# Side-chain recognition between an antibody Fv and a LigA domain protein

The target was the extradiol ring-cleavage dioxygenase LigAB LigA subunit domain-containing protein from Chloroflexota.

Target sequence, possibly a single domain: MPTRGIDELVWMALTDSAFREQLLNGHRREVLASLSLTEMEQQAVMAVKADTLEDFAGALCRPAFSMVACL

Starting Fv, with heavy (HC) and light (LC) chains each numbered sequentially: VH: QVQLVQSGAEVKKPGASVKVSCKAFGYTFTSYLLHWVRQAPGQGLEWVGWITPDGVITNYAQKFQGRVTMTRDTSISTAYMELSRLRSDDTAVYYCARLVMDYYSSKLFDYWGQGTMVTVSS VL: DIQMTQSPSSVSASVGDRVTIACRASQSIDSYLNWYQQRPGKAPQLLIYAASTLQSGVPSRFSGSGSGTDFTLTINSLQPEDFATYYCQQSRSLRYTFGGGTKLEIK

Structure prediction before any mutation:
Amino acid sequence: MPTRGIDELVWMALTDSAFREQLLNGHRREVLASLSLTEMEQQAVMAVKADTLEDFAGALCRPAFSMVACL
Amino acid sequence: QVQLVQSGAEVKKPGASVKVSCKAFGYTFTSYLLHWVRQAPGQGLEWVGWITPDGVITNYAQKFQGRVTMTRDTSISTAYMELSRLRSDDTAVYYCARLVMDYYSSKLFDYWGQGTMVTVSS
Amino acid sequence: DIQMTQSPSSVSASVGDRVTIACRASQSIDSYLNWYQQRPGKAPQLLIYAASTLQSGVPSRFSGSGSGTDFTLTINSLQPEDFATYYCQQSRSLRYTFGGGTKLEIK
């Protein structure tokens, strides 16, 4: 069963405001180091351009990545 | 031990607003999302929305969009749900509930408030 | 959003009976399905999560099964305290939806 690493990413961004800020403000690679993302997931996450968590999550809202991201 | 204590019953007229509170005890309030779920008399459960621990992000079910506002005051570990332009079909018990999401993505409501009855009648 | 359809809406059964309640999702929710029990006048309480895992303190006569779109809750050897309404709830997404409920009435 897939680990759904993007589910955990979105959860952390919802519950930790510092993590959310780093995810959105140019420190994304650093915060992803603490997560167990596949190479495909990490590439998808790094490609997202968004200023809000809602827009960031929406770009990842699909069954292959995360239904938790479908805010 | 974890407990969610809600404000008392309310009676409102159509067109008014109501604000229900939910005070948290026994856990780190700023570490969990809080949800609101309602239940009309004799009916099923209906998700209303959630608010992030820091209060910055909210998400509402489509039917409540534009009429509901969720807020929280972390200094007193209390969350609020305000519903405006009340109608008779908003008569329901309103519950707050804590969401738990573990590492394996088991997203569940482990603790519920006792409920707040809101009655809307002319 | 993901729609949850629950059947039957009510069931009448005797103490000792086996009761099965069905829940169907409008799209695959994998195993992200929870069951709640609500006794009259009380808040709902978590019964089963992840389709088949019993919450701590739940009697072993309760079981859940299914994945994808079709799920069941089974009560083996019904007891008087099992008189309640049961709800399924998808947890695949944070835009939660509940089934319509199944009221279990003891004959």
């Amino acid at each position: 069963m897939p680990t759904r690493g993007i589910d955990e990413l979105v959860w952390m961004a919802l519950t930790d405001s510092a993590f959310r800020e780093q995810l959105l403000n140019g420190h994304r690679r650093e915060v992803l180091a603490s997560l167990s993302l596949t190479e495909m997931e990490q590439q998808a996450v790094m490609a997202v351009k968004a200023d809000t968590l809602e827009d960031f999550a929406g770009a990842l809202c699909r069954p292959a990545f995360s239904m938790v991201a479908c805010l | 031990q974890v407990q969610l204590v809600q404000s008392g019953a309310e009676v409102k007229k159509p067109g008014a607003s109501v604000k229900v509170s939910c005070k948290a005890f026994g856990y780190t309030f700023t570490s969990y999302l809080l949800h609101w779920v309602r239940q009309a008399p004799g009916q099923g459960l209906e998700w209303v929305g959630w608010i992030t621990p820091d209060g910055v992000i909210t998400n509402y079910a489509q039917k409540f969009q534009g009429r509901v506002t969720m807020t929280r005051d972390t200094s007193i570990s209390t969350a609020y749900m305000e519903l405006s332009r009340l109608r008779s079909d908003d008569t329901a018990v309103y519950y707050c509930a804590r969401l738990v999401m573990d590492y394996y993505s088991s997203k569940l409501f482990d603790y519920w408030g006792q409920g707040t009855m809101v009655t809307v009648s002319s | 959003d993901i729609q949850m359809t629950q059947s039957p809406s009510s069931v009448s059964a005797s103490v000792g009976d086996r009761v099965t309640i069905a829940c169907r999702a409008s799209q695959s929710i994998d195993s992200y399905l929870n069951w709640y029990q609500q006794r009259p006048g009380k808040a709902p309480q978590l019964l089963i999560y992840a389709a088949s895992t019993l919450q701590s303190g739940v009697p072993s006569r309760f079981s859940g099964s299914g994945s994808g779109t079709d799920f069941t809750l089974t009560i083996n050897s019904l007891q008087p305290e099992d008189f309640a309404t049961y709800y399924c709830q998808q947890s695949r997404s944070l835009r939660y939806t509940f089934g319509g409920g199944t009221k279990l009435e003891i004959k």

All structures were predicted, and every verdict on binding was computed from their interfaces rather than measured.

Mutant 1. With HC K107D, LC Q27F and LC R95V installed, the Fv was predicted to be a far inferior binder to the starting design, which remained the current lead. HC K107 had grazed target D7 and V68, LC Q27 had brushed target M67, and LC R95 had rested against target L71. The mutant could not be placed reliably. A carboxylate near target D7 may have been repelled, although that mutation was not tested alone.

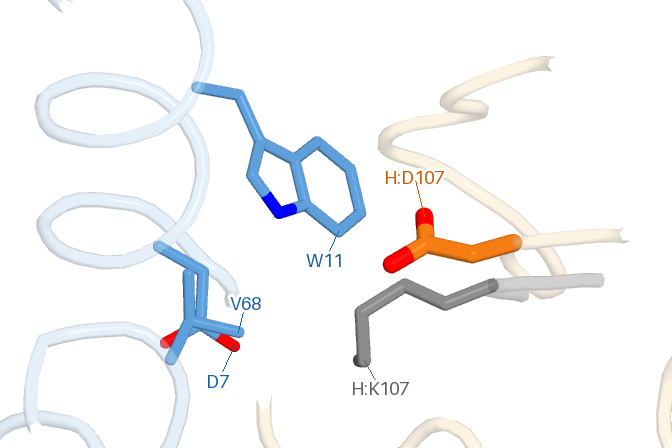
HC K107D beside target D7, W11 and V68, with the old side chain gray, the new one orange and target residues blue. These views use one predicted model apiece and draw its polar contacts as dashes; the text goes by what most predictions agree on, which may be fewer bonds.

Mutant 2. The modeled complex suggested that HC S31G, V56I and S105G tightened binding relative to the current lead. In CDR-H1, where serine had only skimmed target T15, HC G31 formed a hydrogen bond with it, backbone to backbone, perhaps because glycine let the loop settle closer. HC I56 and G105 made only marginal contacts. HC L33 gained packing against target T15 and HC I57 against target L14, while HC Y103 lost its packing against target E8. All three mutations were carried forward.

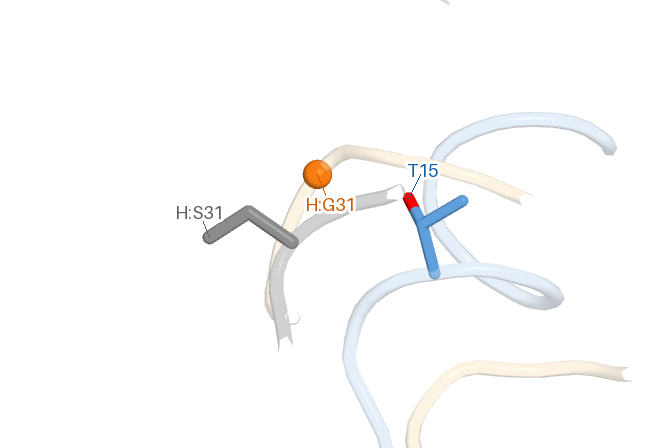
HC S31G beside target T15.

Mutant 3. As a result of HC I56G, L99S and Y104R, much predicted affinity was lost. HC L99 in CDR-H3 had lain against target W11, whereas HC I56 had just reached target R20 and HC Y104 had brushed target M1, P2 and R4. No dependable complex emerged. An arginine near target R4 might have been unfavorable, but the cause remained unresolved.

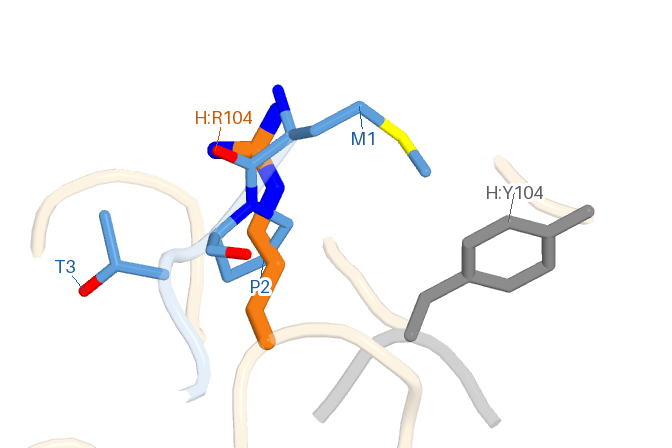
HC Y104R, overlaid on the current lead's pose, with target M1, P2 and T3.

Mutant 4. According to the structural model, HC Y32F, D54N and G105A greatly decreased binding. HC D54 in CDR-H2 had formed a salt bridge with target R20, while the other two positions had touched the target only lightly. Asparagine keeps the shape of aspartate without its charge, so loss of the ion pair was a plausible cause, though the mutant's placement was too uncertain to confirm it.

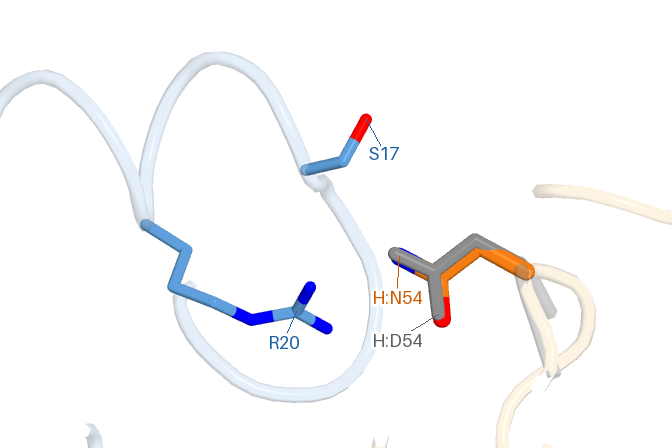
HC D54N, overlaid on the current lead's pose, with target S17 and R20.

Mutant 5. Within the binder, HC L99I, HC S106K and LC R95K decreased the predicted affinity. HC I99 met target W11 as leucine had, and HC position 106 still had no lasting contact. LC K95 leaned on target L71, where the current lead's arginine only grazed C70 and L71. These contacts did not explain the decline.

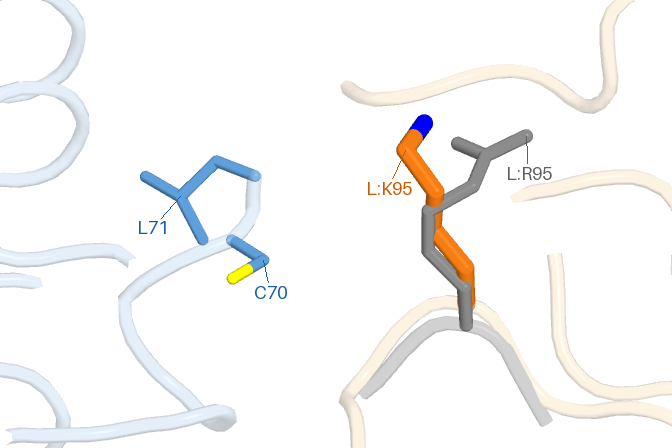
LC R95K beside target C70 and L71.

Mutant 6. Introducing HC P53H, V100Y and M101Y gave much looser predicted binding. HC P53 had sat against target T15, and HC M101 against target W11, which HC V100 also brushed. The mutant found no convincing binding mode. Three new aromatic rings may have crowded this surface, or removing proline may have relaxed the shape of CDR-H2.

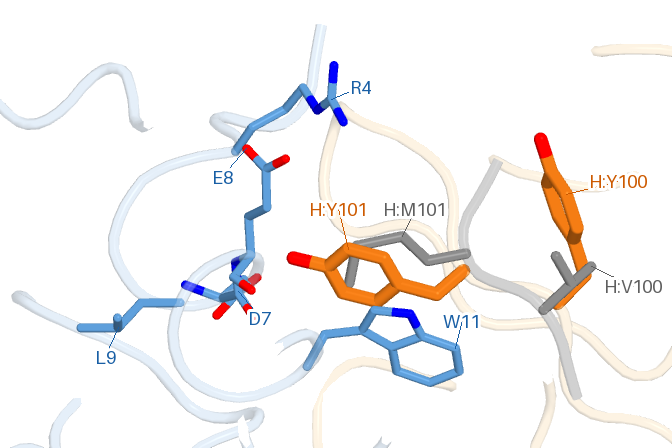
HC M101Y and V100Y, overlaid on the current lead's pose, with target R4, D7, E8, L9 and W11.

Mutant 7. With HC L99V, G105Y and S106I installed, the Fv was predicted to be a roughly equivalent binder. HC V99 kept the contact with target W11, and HC I106 remained unengaged. Where glycine had skimmed target R4, HC Y105 lay against target T3 and E8 and hydrogen-bonded to the latter. HC K107 and LC L94 also closed on target W11. The added contacts brought no clear benefit, and the current lead was retained.

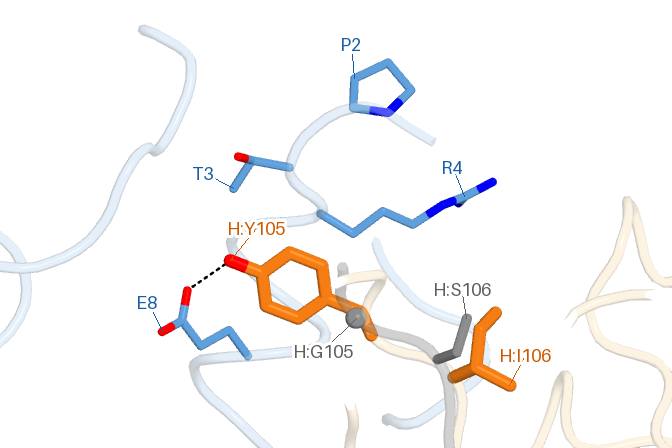
HC G105Y and S106I beside target P2, T3, R4 and E8.

Mutant 8. The modeled complex suggested that HC V100N, HC Y104F and LC R92K loosened binding greatly. LC K92 preserved the arginine's packing against target M67 but not its salt bridge with target D7. HC position 100 traded a faint contact with target W11 for one with M1, and HC F104 gained a backbone hydrogen bond to target R4. Possibly more important, HC G31 lost its bond to target T15, and HC L33 its packing against target W11 and T15.

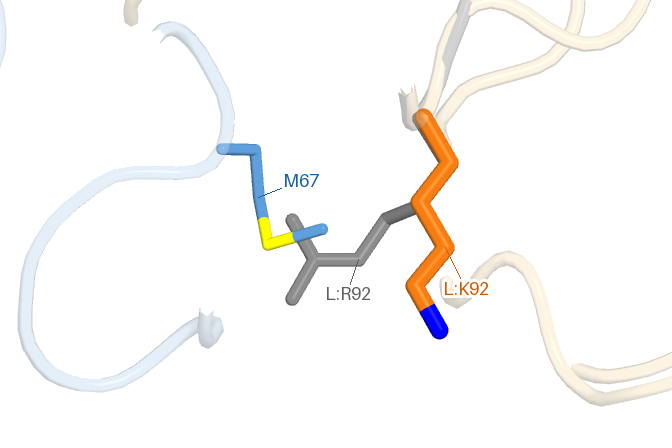
LC R92K beside target M67, with the earlier binder overlaid on the mutant's pose.

Mutant 9. As a result of HC P53T, HC M101I and LC R95W, computed affinity fell steeply. The mutations replaced the proline against target T15, the methionine against target W11 and the arginine near target C70 and L71. No trustworthy complex was obtained. Branched isoleucine might follow an indole surface less readily than flexible methionine, but either of the other mutations could have been responsible.

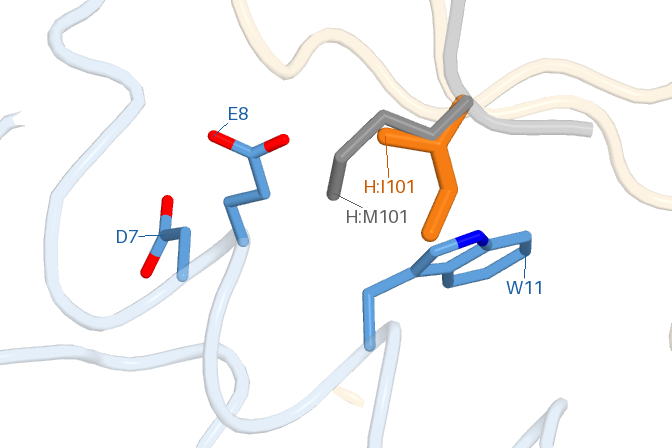
HC M101I, overlaid on the current lead's pose, with target D7, E8 and W11.

Mutant 10. According to the structural model, HC G31S, L99S and K107R sharply decreased binding. In the current lead, HC G31 bonded to the backbone of target T15, HC L99 lay against target W11, and HC K107 against target V68. The new contacts could not be assigned with confidence. Restoring serine at HC position 31 may have undone the close approach of CDR-H1.

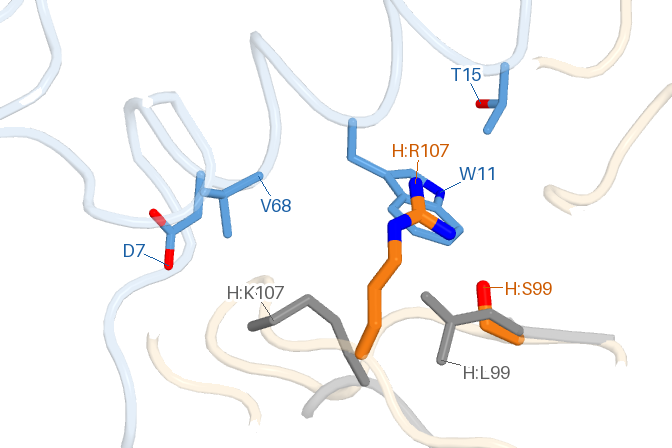
HC K107R and L99S, overlaid on the current lead's pose, with target D7, W11, T15 and V68.

Mutant 11. Within the binder, HC T30H, V100M and K107Y greatly decreased the predicted affinity. HC Y107 kept the contact with target V68, added packing against W11 and hydrogen-bonded to the target backbone at D7 and W11, while HC M100 stayed marginal. However, HC H30 gave up threonine's contact with target D16, HC G31 lost its bond to target T15, and HC L33 lost its packing against target W11 and T15. Gains around CDR-H3 apparently could not repay the loss of the CDR-H1 contacts.

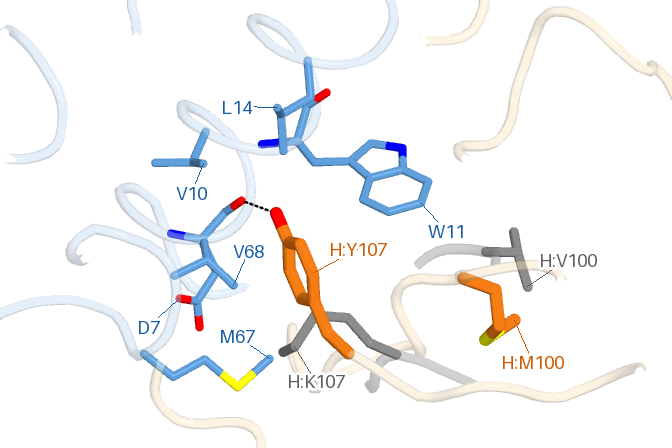
HC K107Y and V100M beside target D7, V10, W11, L14, M67 and V68.

Mutant 12. Introducing HC P53M, I56W and K107Q led to far looser modeled binding. The original residues had met target T15, R20 (faintly) and V68, respectively, and their replacements had no reliable placement. Added bulk in CDR-H2, loss of its proline and removal of a positive charge near target D7 were all possible causes.

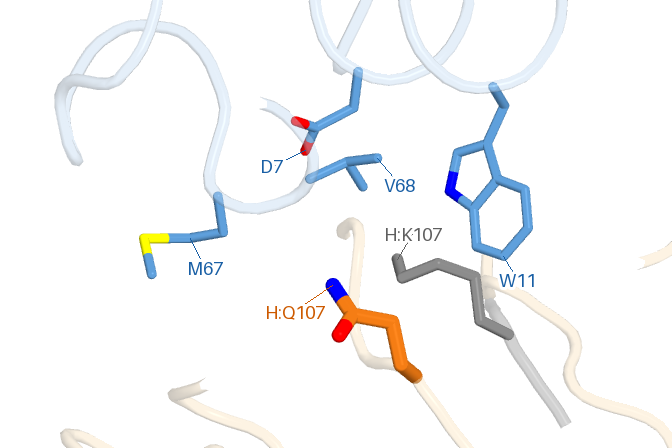
HC K107Q beside target D7, W11, M67 and V68.

Mutant 13. With HC I57W, HC L99F and LC R95I installed, the Fv was expected to be a much poorer binder. HC I57 had nestled against target L14, L53 and E54, HC L99 had met target W11, and LC R95 had skimmed target C70 and L71. The mutant's orientation was uncertain. The larger rings may not have fitted spaces that had accommodated aliphatic side chains.

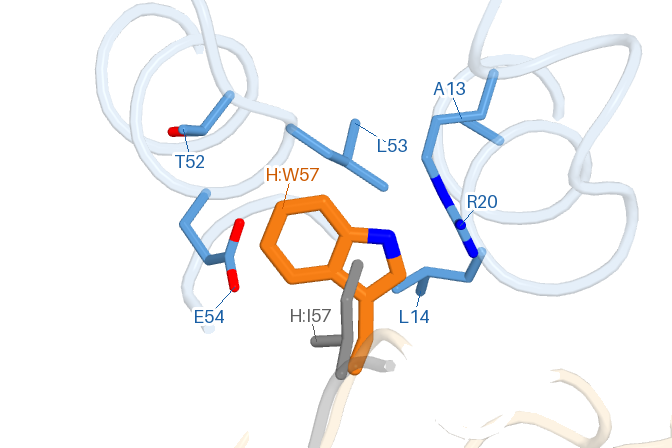
HC I57W, overlaid on the current lead's pose, with target A13, L14, R20, T52, L53 and E54.

Mutant 14. The modeled complex suggested that HC I56G, HC G105S and LC R95Q weakened binding severely. Locally, little changed: HC G56 lost a glancing contact with target R20, HC S105 brushed target T3 instead of R4, and LC Q95 still grazed target C70 and L71. Elsewhere, HC D102 and Y103 gained backbone hydrogen bonds to target T3, while HC G31 and L33 lost their hold on target T15, and HC I57 on target L14. The Fv seemed to have shifted toward the target's N-terminus at the expense of the helix.

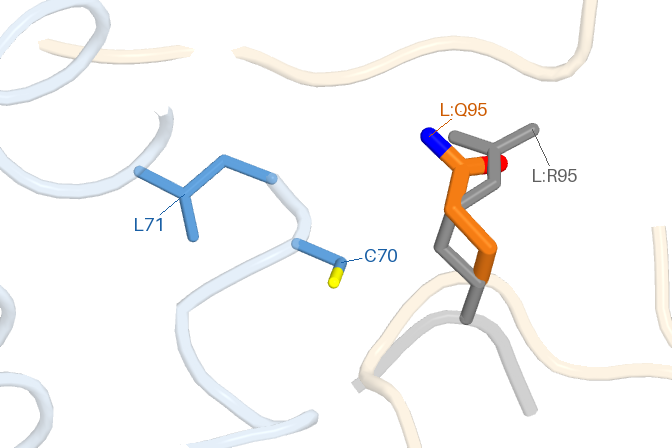
LC R95Q beside target C70 and L71.

Mutant 15. As a result of HC L99S, HC M101F and LC Y96A, predicted affinity was gained. HC F101 spread across target R4, D7, E8 and W11, where methionine had packed against W11 alone. HC S99 largely withdrew from target W11, but HC K107 and LC L94 now pressed against that residue, and HC G31 made a backbone hydrogen bond to it. LC position 96 had no stable contact before or after, and LC R92 lost its salt bridge with target D7. The two smaller side chains may have let their neighbors close around the tryptophan. This mutant became the current lead.

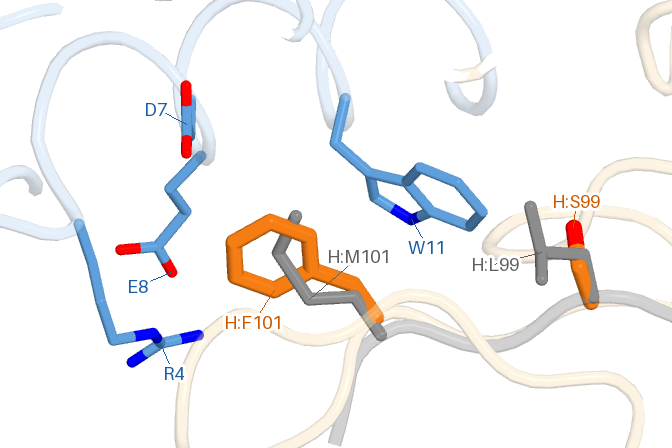
HC M101F and L99S beside target R4, D7, E8 and W11.

Mutant 16. According to the structural model, HC D54Q, N59V and Y104S decreased binding by a wide margin. HC D54 had paired with target R20, whereas HC N59 had only brushed target L71 and HC Y104 had lacked a stable partner. As in mutant 4, replacing this aspartate with a neutral amide coincided with the loss of any credible complex, which again implicated the salt bridge without isolating it.

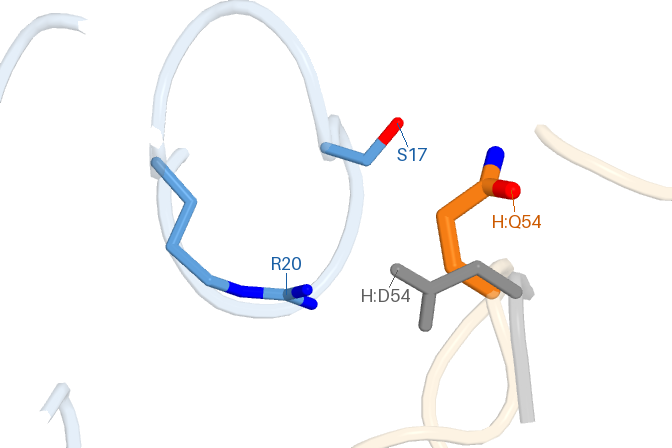
HC D54Q, overlaid on the current lead's pose, with target S17 and R20.

Mutant 17. Within the binder, HC F101M, HC K107R and LC S93I increased the predicted affinity. HC R107 kept lysine's packing against target W11 and V68 and added a salt bridge with target D7, plausibly through the longer reach of its guanidinium group. LC I93 turned a glancing contact with target M67 into nonpolar packing. HC M101 retained target D7, E8 and W11 but not R4, so an aromatic ring was apparently dispensable there. All three mutations were kept.

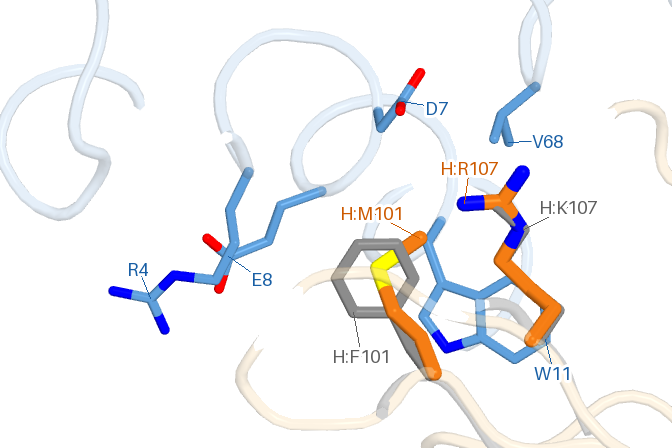
HC F101M and K107R beside target R4, D7, E8, W11 and V68.

Mutant 17 was the best design overall and was predicted to bind far better than the starting Fv. It carried HC S31G, V56I, L99S, S105G and K107R, together with LC S93I and Y96A, and its complex was modeled with confidence.

Final sequence: VH: QVQLVQSGAEVKKPGASVKVSCKAFGYTFTGYLLHWVRQAPGQGLEWVGWITPDGIITNYAQKFQGRVTMTRDTSISTAYMELSRLRSDDTAVYYCARSVMDYYGSRLFDYWGQGTMVTVSS VL: DIQMTQSPSSVSASVGDRVTIACRASQSIDSYLNWYQQRPGKAPQLLIYAASTLQSGVPSRFSGSGSGTDFTLTINSLQPEDFATYYCQQSRILRATFGGGTKLEIK

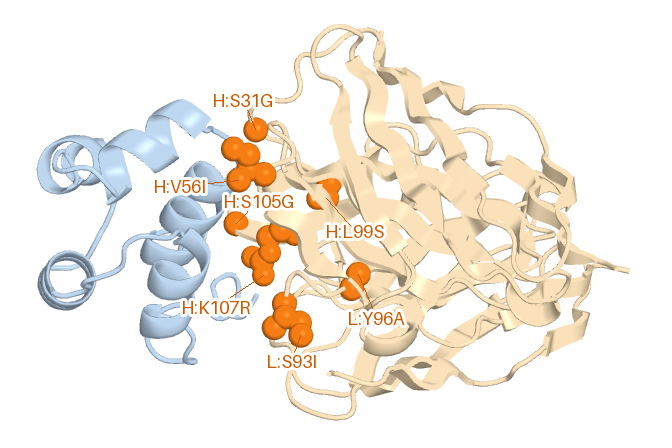
The whole final complex, with the target pale blue, the binder pale orange and side chains that differ from the start as orange spheres.

The predictions favored a binder that gripped the target helix bearing D7, W11, L14 and T15. In CDR-H1, this meant glycine at HC 31 for backbone hydrogen bonding and leucine at HC 33 against target W11 and T15. In CDR-H2, HC W50 and T52 covered target L14, HC P53 met target T15, aliphatic HC I57 met target L53 and E54, and acidic HC D54 paired with target R20. Around target W11, the preferred combination was a small serine at HC 99, a flexible methionine at HC 101 and an arginine at HC 107 that also reached target D7. Nonpolar LC I93 and L94 covered target M67 and V68.

The predictions disfavored every combination that neutralized HC D54, replaced HC P53 or LC R95, removed the positive charge at HC 107, or pulled CDR-H1 off target T15. Extra hydrogen bonds near the target's N-terminus did not compensate for that last loss. Because mutations always came in groups, these preferences were inferences and depended on context: HC L99S and K107R both appeared in the best design, yet fared very poorly in mutant 10, where HC G31 had reverted to serine. Above all, the predictions favored adding contacts around target W11 while preserving those at target T15 and R20.